# Reading a Nanobody Interface on a DUF3108 Domain-Containing Protein

Target, a bacterial DUF3108 domain-containing protein: MRLAPFVVLSLAGIAQAQQAKFDVLVKGKKAGVATYAVSPYKGSGRLTRLRIVLADGSISESVSKTDATGAAVGSENSVRRGATGSKEVVTYDGRGDATIVRDKGKGVVVPFDRRGSRKDPSETWFRSVKPKPGTWAVFRALDPRKRVWEEVKVSYVGKRGAGNVVRQQRGGLMTVFTLDDAGIPLVIESGDLRMVRR

Starting design, a nanobody: QVQLQESGGGLVQAGGSLRLSCVASGRNFSNNDFVWFRQAPGKERKFVAAIPGDDTVYAESVKGRFTISRDNAKNTVHLQMNSLKPEDTAVYYCHSYNLATSEEYWGKGTQVTVSS

A model of the two together, with the target as the first chain:
Amino acid sequence: MRLAPFVVLSLAGIAQAQQAKFDVLVKGKKAGVATYAVSPYKGSGRLTRLRIVLADGSISESVSKTDATGAAVGSENSVRRGATGSKEVVTYDGRGDATIVRDKGKGVVVPFDRRGSRKDPSETWFRSVKPKPGTWAVFRALDPRKRVWEEVKVSYVGKRGAGNVVRQQRGGLMTVFTLDDAGIPLVIESGDLRMVRR
Amino acid sequence: QVQLQESGGGLVQAGGSLRLSCVASGRNFSNNDFVWFRQAPGKERKFVAAIPGDDTVYAESVKGRFTISRDNAKNTVHLQMNSLKPEDTAVYYCHSYNLATSEEYWGKGTQVTVSS
């Protein structure tokens, strides 16, 4: 399994830090563990971290920072396989233009694609009353590996048992989140990858 | 200055055991993940075992023979290596990662040599 940088949708409405641990399964077989953490960032924003350790030796770390509107204000992604590793840092200026730094290289500026909004309307879905099933939102987010702004669609599917199902479509990838009422993941599914909270 | 120091390496006959230790100094590492890597002569550095939080993850080649553990009071991680094989001969490196800060650290390694 290729362990790529993985940006976890964070919809947590909690004002305090939360942490959850996951079993990581690939094609139904346990392949590793993950630790998810979310905390407030500069008031109403969020800082989200996900670290995945796989038995094949792949280790990834994703850090995402969003402001009160859900717009990205920074990210760090690292992947290591044995001694070989890479790190990618993205920062944003006040106009939304991104600077991407890979390892210790020169920063590359990717101007914001102003045909859409960086604000994420789904940011509020777990801070108070959930929207009705079938509600969706779209916004623009940077794919720093491809250096392009892409549309992200987030859909609230509804409750399934104790979980709230949210789908994210981004850059050809569908991810399904089953979230508790506070917006902390219970299950995350994408392709053959499944992470299940302990 | 934060440092990791490995110890416990040496020469051992096949079938024997060694216990490696990795001591972290300079700050409390109870919230850190620890990973053991090894590098055989002429080969790339490879994953051996990790202890993210209180969980354990092992490479298939060592599962059942090696046990990783941690003592947070002493900022120490251990690798108990049993039923050693000549193929386990390598320099063993300790690696630590702090989930909250993204800080990471490497030790300088300790040599393990398993003779037939």

Nobody has measured binding here: the structures and the outcomes alike are computed predictions. Residues are numbered sequentially along each chain.

## CDR2 beside V33 and R198

What happens if the binder's D55 gives up its charge? This CDR2 aspartate packs against the target's V33 and R198 and forms a salt bridge with R198. The first round makes the substitution D55A, which keeps the position but removes the acid.

Result: predicted affinity rises by a large margin, and D55A enters the working design. A55 still packs on V33 and R198, but the salt bridge is gone. A likely reason is that a small, uncharged side chain suits the neighbourhood of V33 better than a charged one, enough to outweigh the lost ion pair.

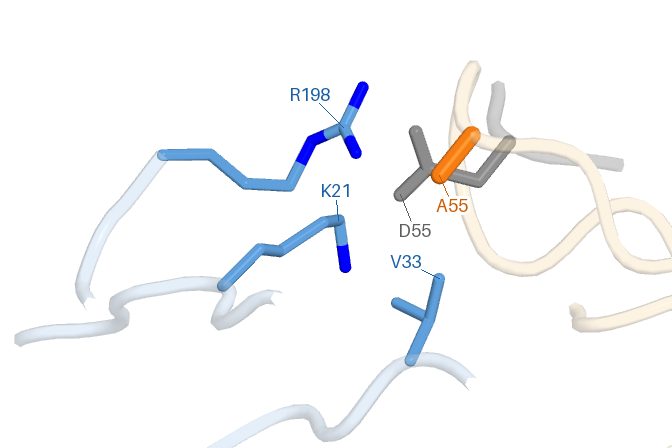
Close-up of D55A, with the old side chain in gray, the new one in orange and the target's K21, V33 and R198 in blue. Each close-up shows one of several predicted models, with close polar atoms joined by dashes; the discussion ignores those that don't recur across predictions.

## CDR1 and CDR3 around R49 and R51

Does a residue matter if it has no steady contact with the target? The binder's N31, in CDR1, is such a residue. The round tries N31G, which removes the side chain altogether.

Result: the substitution is predicted to weaken binding, so the working design keeps N31. G31 makes no steady contact either, and the binder's L99 even gains packing on the target's R49. The contacts do not explain the loss.

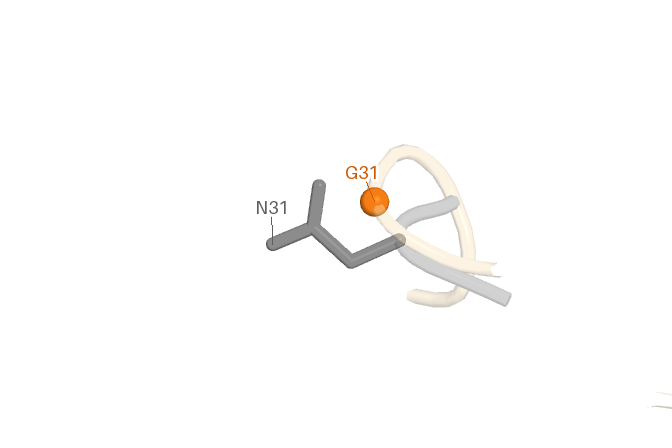
Close-up of N31G, where no target residue is close enough to be drawn.

Can two side chains of the same size and greasiness behave differently? In CDR3, the binder's L99 packs on the target's R51, and its backbone hydrogen-bonds to R49. The substitution is L99I, which changes only where the side chain branches.

Result: predicted binding is stronger, and L99I is carried forward. I99 keeps the backbone hydrogen bond and now packs on T35, R49 and R51 of the target. The broader packing probably accounts for the gain, since neither size nor polarity has changed.

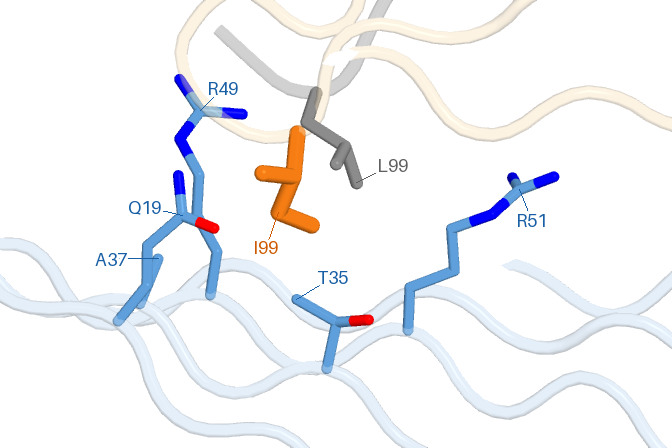
Close-up of L99I, with the target's Q19, T35, A37, R49 and R51.

Would the next residue along also welcome a larger hydrophobic group? The binder's A100 meets the target through its backbone, which hydrogen-bonds to R49. The round tests A100L.

Result: the predicted affinity is essentially unchanged, and A100 stays. L100 preserves the backbone hydrogen bond but adds no steady side-chain packing, which may be why the extra bulk earns nothing.

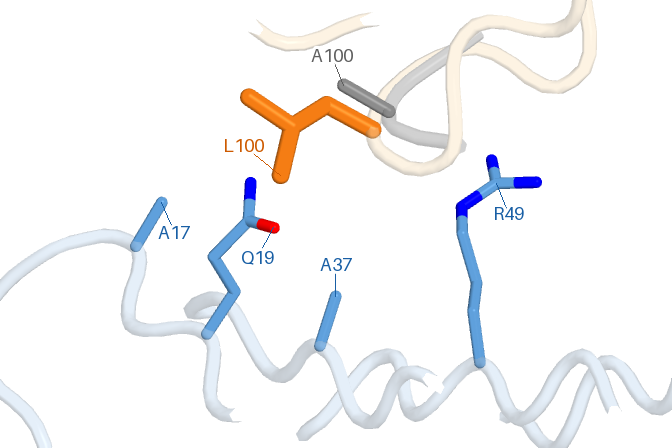
Close-up of A100L, with the target's A17, Q19, A37 and R49.

What if CDR1 is stiffened instead? The binder's S30 has no steady contact with the target. S30P swaps a small polar residue for a rigid one.

Result: the score barely moves, and the working design retains S30. P30 touches nothing steadily either, while I99 in CDR3 no longer packs on the target's R51. That lost contact comes with no clear predicted cost.

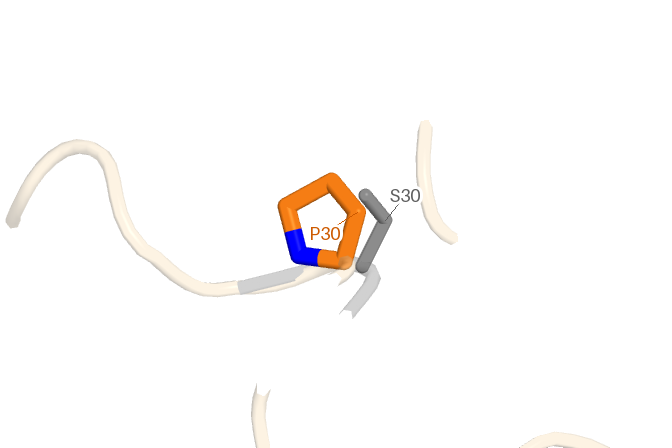
Close-up of S30P, where no target residue is close enough to be drawn.

Does N31G read the same way now that isoleucine sits at position 99? The binder's N31 still lacks a steady target contact, so the same substitution can be put to the changed design.

Result: this time N31G is predicted to leave binding about as it was, and N31 remains. G31 makes no steady contact, and I99 again loses its packing on R51. The earlier penalty does not recur, and the contacts give no firm reason for the difference.

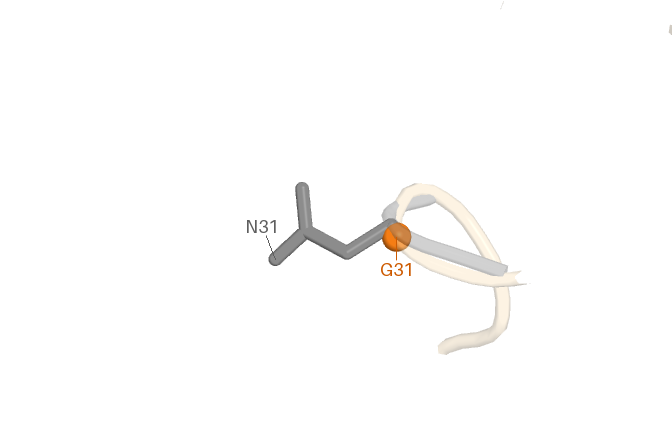
Close-up of N31G in the design carrying I99, where no target residue is close enough to be drawn.

## Along CDR2, from K21 to the target's A55

How much does an aromatic ring matter at the edge of CDR2? The binder's Y58 makes only a slight contact with the target's A55. Y58Q replaces the ring with a smaller, polar side chain.

Result: the substitution is inferior by the score, and Y58 stays. Q58 makes the same slight contact with the target's A55, so the contacts do not show what has been lost.

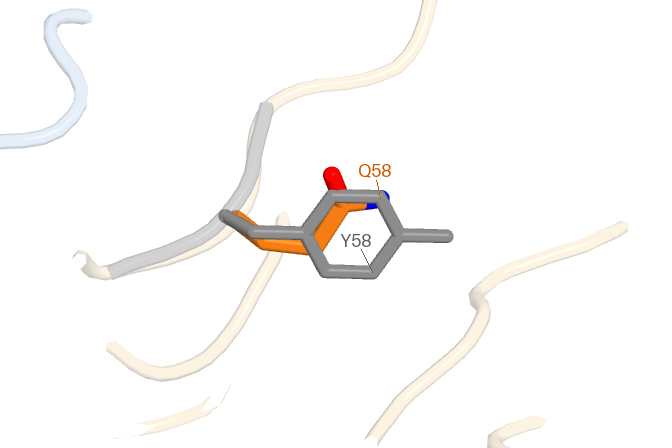
Close-up of Y58Q, where no target residue is close enough to be drawn.

Could an acid near a lysine create a useful attraction? The binder's G53, in CDR2, lies at the margin of contact with the target's K21. G53D places a negative charge there.

Result: G53D is predicted to destabilize the complex severely, and G53 is kept. The model does not place D53 with confidence, so no new contact can be relied on. The opposite charge of K21 is evidently not enough, in this prediction, to make aspartate welcome.

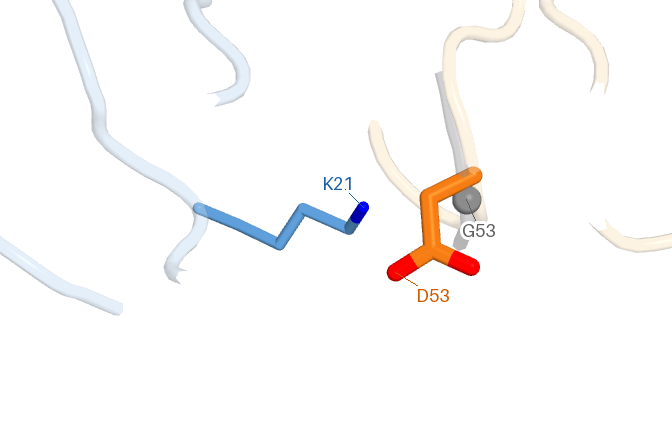
Close-up of G53D, with the target's K21.

What does the proline beside it contribute? The binder's P52 packs on the target's V33. P52A keeps a small nonpolar side chain but removes the rigid ring.

Result: a large gain in predicted affinity makes P52A part of the working design. A52 still packs on V33. Elsewhere, the backbones of N31 and T56 gain hydrogen bonds to the target's K21 and K30, and D33 gains one to T35, while I99 loses its packing on R51. Perhaps the smaller, less rigid residue lets its surroundings settle better against the target.

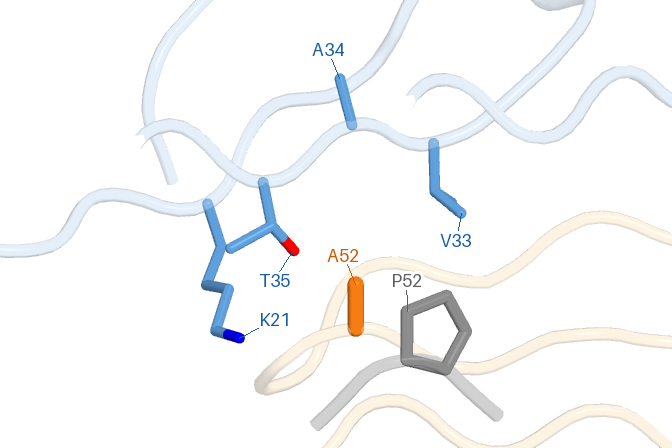
Close-up of P52A, with the target's K21, V33, A34 and T35.

Would the acid at position 55 be useful again in this altered loop? The binder's A55 packs on the target's V33 and R198. A55D restores the original aspartate in the new setting.

Result: predicted binding is far weaker, so A55 remains. D55 packs on the same two residues and forms salt bridges with K30 and R198, but it also sits near the like charge of the target's D23. The N31 backbone hydrogen bond to K21 disappears, H95 gains one to R51, and E104 comes close to the target's E61. Repulsion from D23 may add to the cost of placing a charge beside V33.

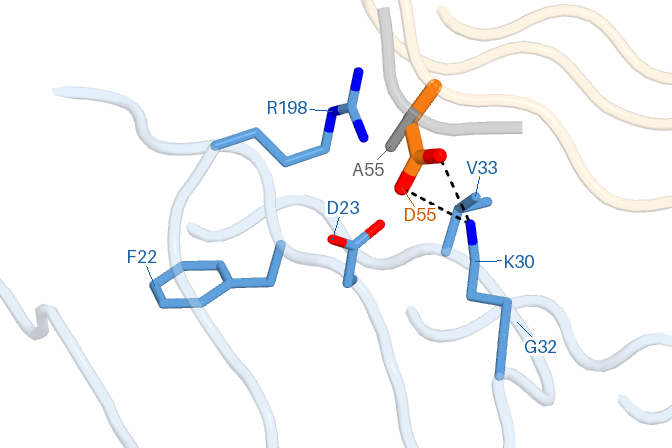
Close-up of A55D, with the target's F22, D23, K30, G32, V33 and R198.

Does position 58 accept a positive charge? The binder's Y58 still has only its slight contact with the target's A55. The substitution is Y58K.

Result: there is no clear change in predicted binding, and Y58 is retained. K58 keeps the same marginal contact, which fits a position where the side chain has little direct influence.

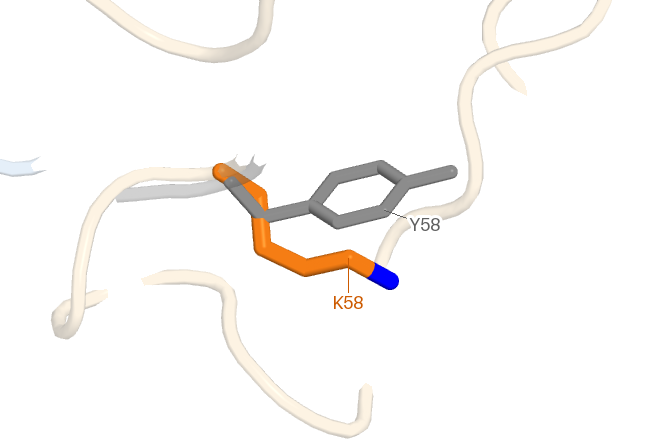
Close-up of Y58K, where no target residue is close enough to be drawn.

And a negative charge at the same place? Y58D starts from the same tyrosine, with the same slight touch on the target's A55.

Result: by the score, Y58D and the working design are about level, so Y58 stays once more. D58 also makes only marginal contact. Neither charge seems to matter much here, though that leaves the earlier loss with glutamine unexplained.

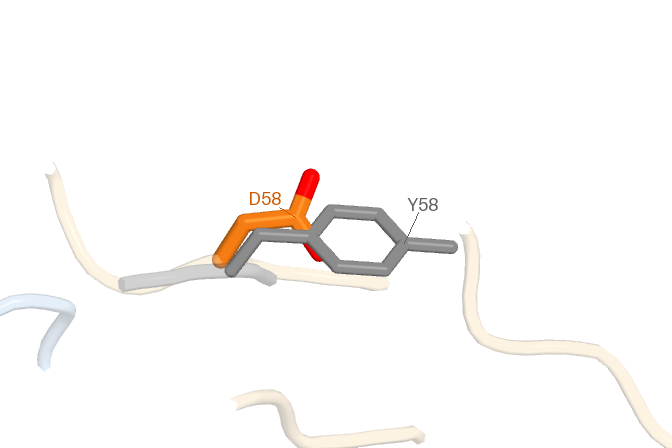
Close-up of Y58D, where no target residue is close enough to be drawn.

Can position 52 do more than pack? The binder's A52 rests on the target's V33, with K21 and R198 in the neighbourhood. A52D offers those basic residues an acid.

Result: the complex is predicted to be strongly destabilized, and A52 is kept. D52 packs on K21 and V33, forms salt bridges with K21 and R198, and hydrogen-bonds to T35, while its backbone hydrogen-bonds to R198. But D33 loses its own salt bridge with K21 and its hydrogen bond to T35. The new acid seems largely to take over partners that D33 already served, while bringing a charge to V33.

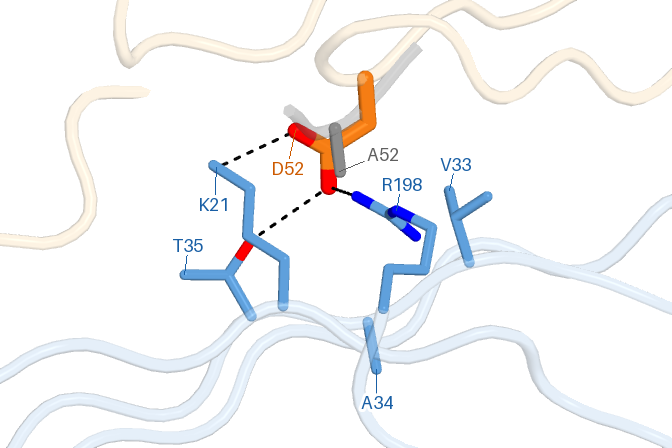
Close-up of A52D, with the target's K21, V33, A34, T35 and R198.

## The rims of CDR3 and CDR2

How much is a salt bridge at the end of CDR3 worth? The binder's E104 pairs with the target's R80. E104D keeps the charge but shortens the side chain.

Result: predicted affinity holds steady, and E104 stays. D104 has no steady target contact, plausibly because it is too short to maintain the pairing. The model assigns little value to this salt bridge.

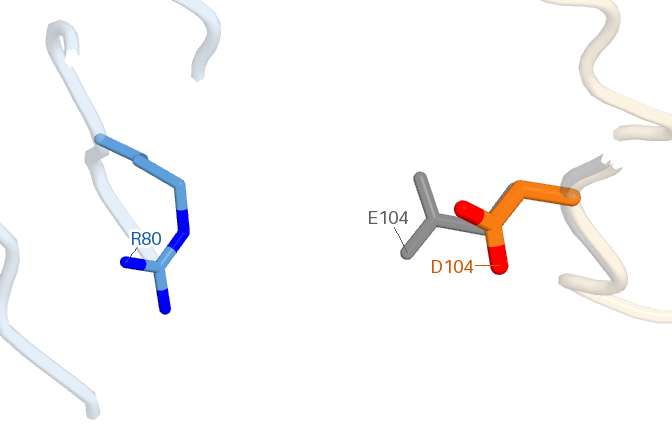
Close-up of E104D, with the target's R80.

Is there room for a larger hydrophobic residue in CDR2? The binder's V57 packs on G32, V33 and A55 of the target. V57I adds one carbon.

Result: neither residue is clearly superior by the score, so V57 remains. I57 keeps all three contacts and adds packing on K30 and A31. Valine may already fill this nonpolar patch well enough.

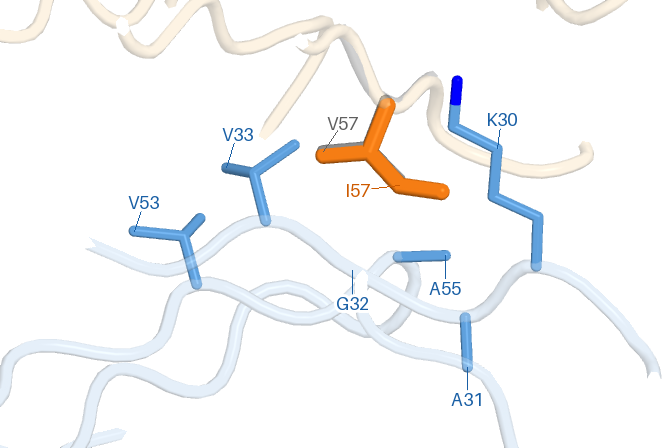
Close-up of V57I, with the target's K30, A31, G32, V33, V53 and A55.

What if the neighbouring residue becomes acidic? The binder's T56 reaches the target through a backbone hydrogen bond to K30. T56E adds a long, negatively charged side chain.

Result: binding is predicted to be much the same, and T56 is kept. E56 preserves the backbone hydrogen bond, while the binder's A55 loses its packing on R198. The added charge gains no steady contact of its own.

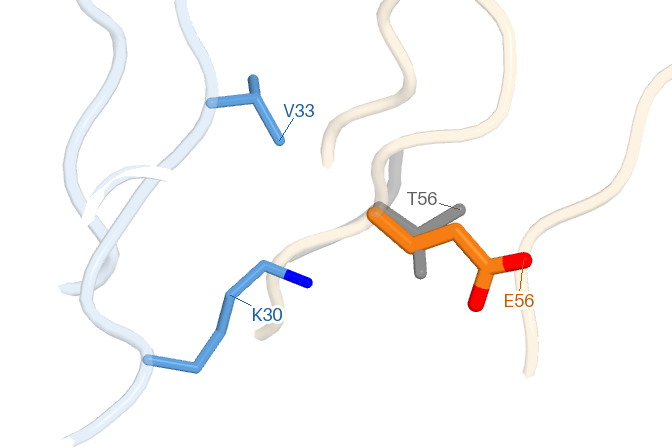
Close-up of T56E, with the target's K30 and V33.

Does CDR3 need the hydroxyl of S102? This binder residue hydrogen-bonds to the target's R49. S102G removes the side chain.

Result: the prediction shows no meaningful shift, and S102 stays. G102 only grazes R49. The backbone of T101 gains a hydrogen bond to R49 as that of I99 loses one, and E104 comes near the like charge of E61. The exchange of hydrogen bonds may explain the near balance.

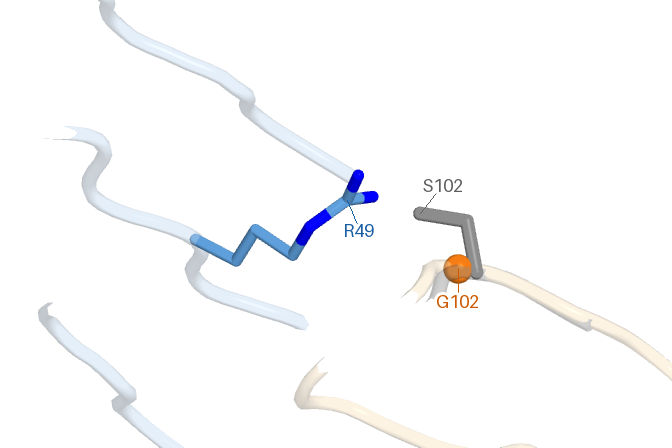
Close-up of S102G, with the target's R49.

The overall best is therefore the starting design with D55A, L99I and P52A, predicted to bind far better than the start: QVQLQESGGGLVQAGGSLRLSCVASGRNFSNNDFVWFRQAPGKERKFVAAIAGDATVYAESVKGRFTISRDNAKNTVHLQMNSLKPEDTAVYYCHSYNIATSEEYWGKGTQVTVSS

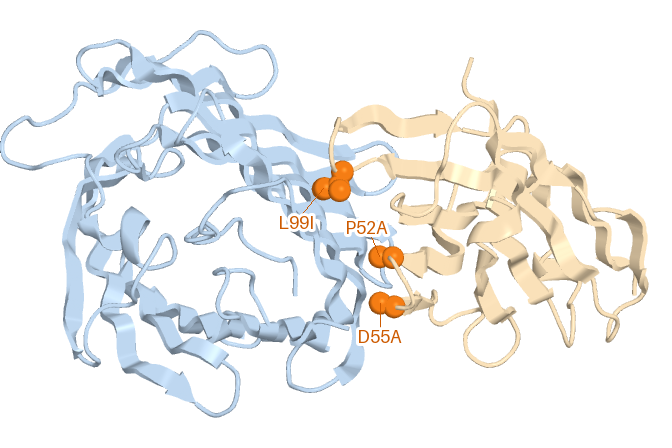
The whole final complex, with the target in pale blue, the binder in pale orange and the side chains that differ from the start as orange spheres.

## What this target wants from a binder

The predictions favor a small, uncharged surface where CDR2 meets V33. Alanine is preferred at positions 52 and 55, and aspartate is strongly disfavored at 52, 53 and 55, even where it finds basic partners. Valine at 57 suits the nearby nonpolar patch, and isoleucine does about as well.

In CDR3, position 99 favors isoleucine over leucine, packed among Q19, T35, A37 and R49. Acids are better left where the final model already uses them: D33 pairs with K21 and R51, and D54 with R198. Neither was varied, so their value is inferred from contacts alone. The same caution applies to F47, which packs on V53, A55 and G57, and to Y97, which packs on R51 and E61.

Other positions look more forgiving. The side chains tried at 30, 56, 100, 102 and 104 change little, while 31 and 58 give mixed answers that depend on the substitution or the design around it. The main thing to avoid is adding a charge beside V33 merely because a lysine or arginine is within reach.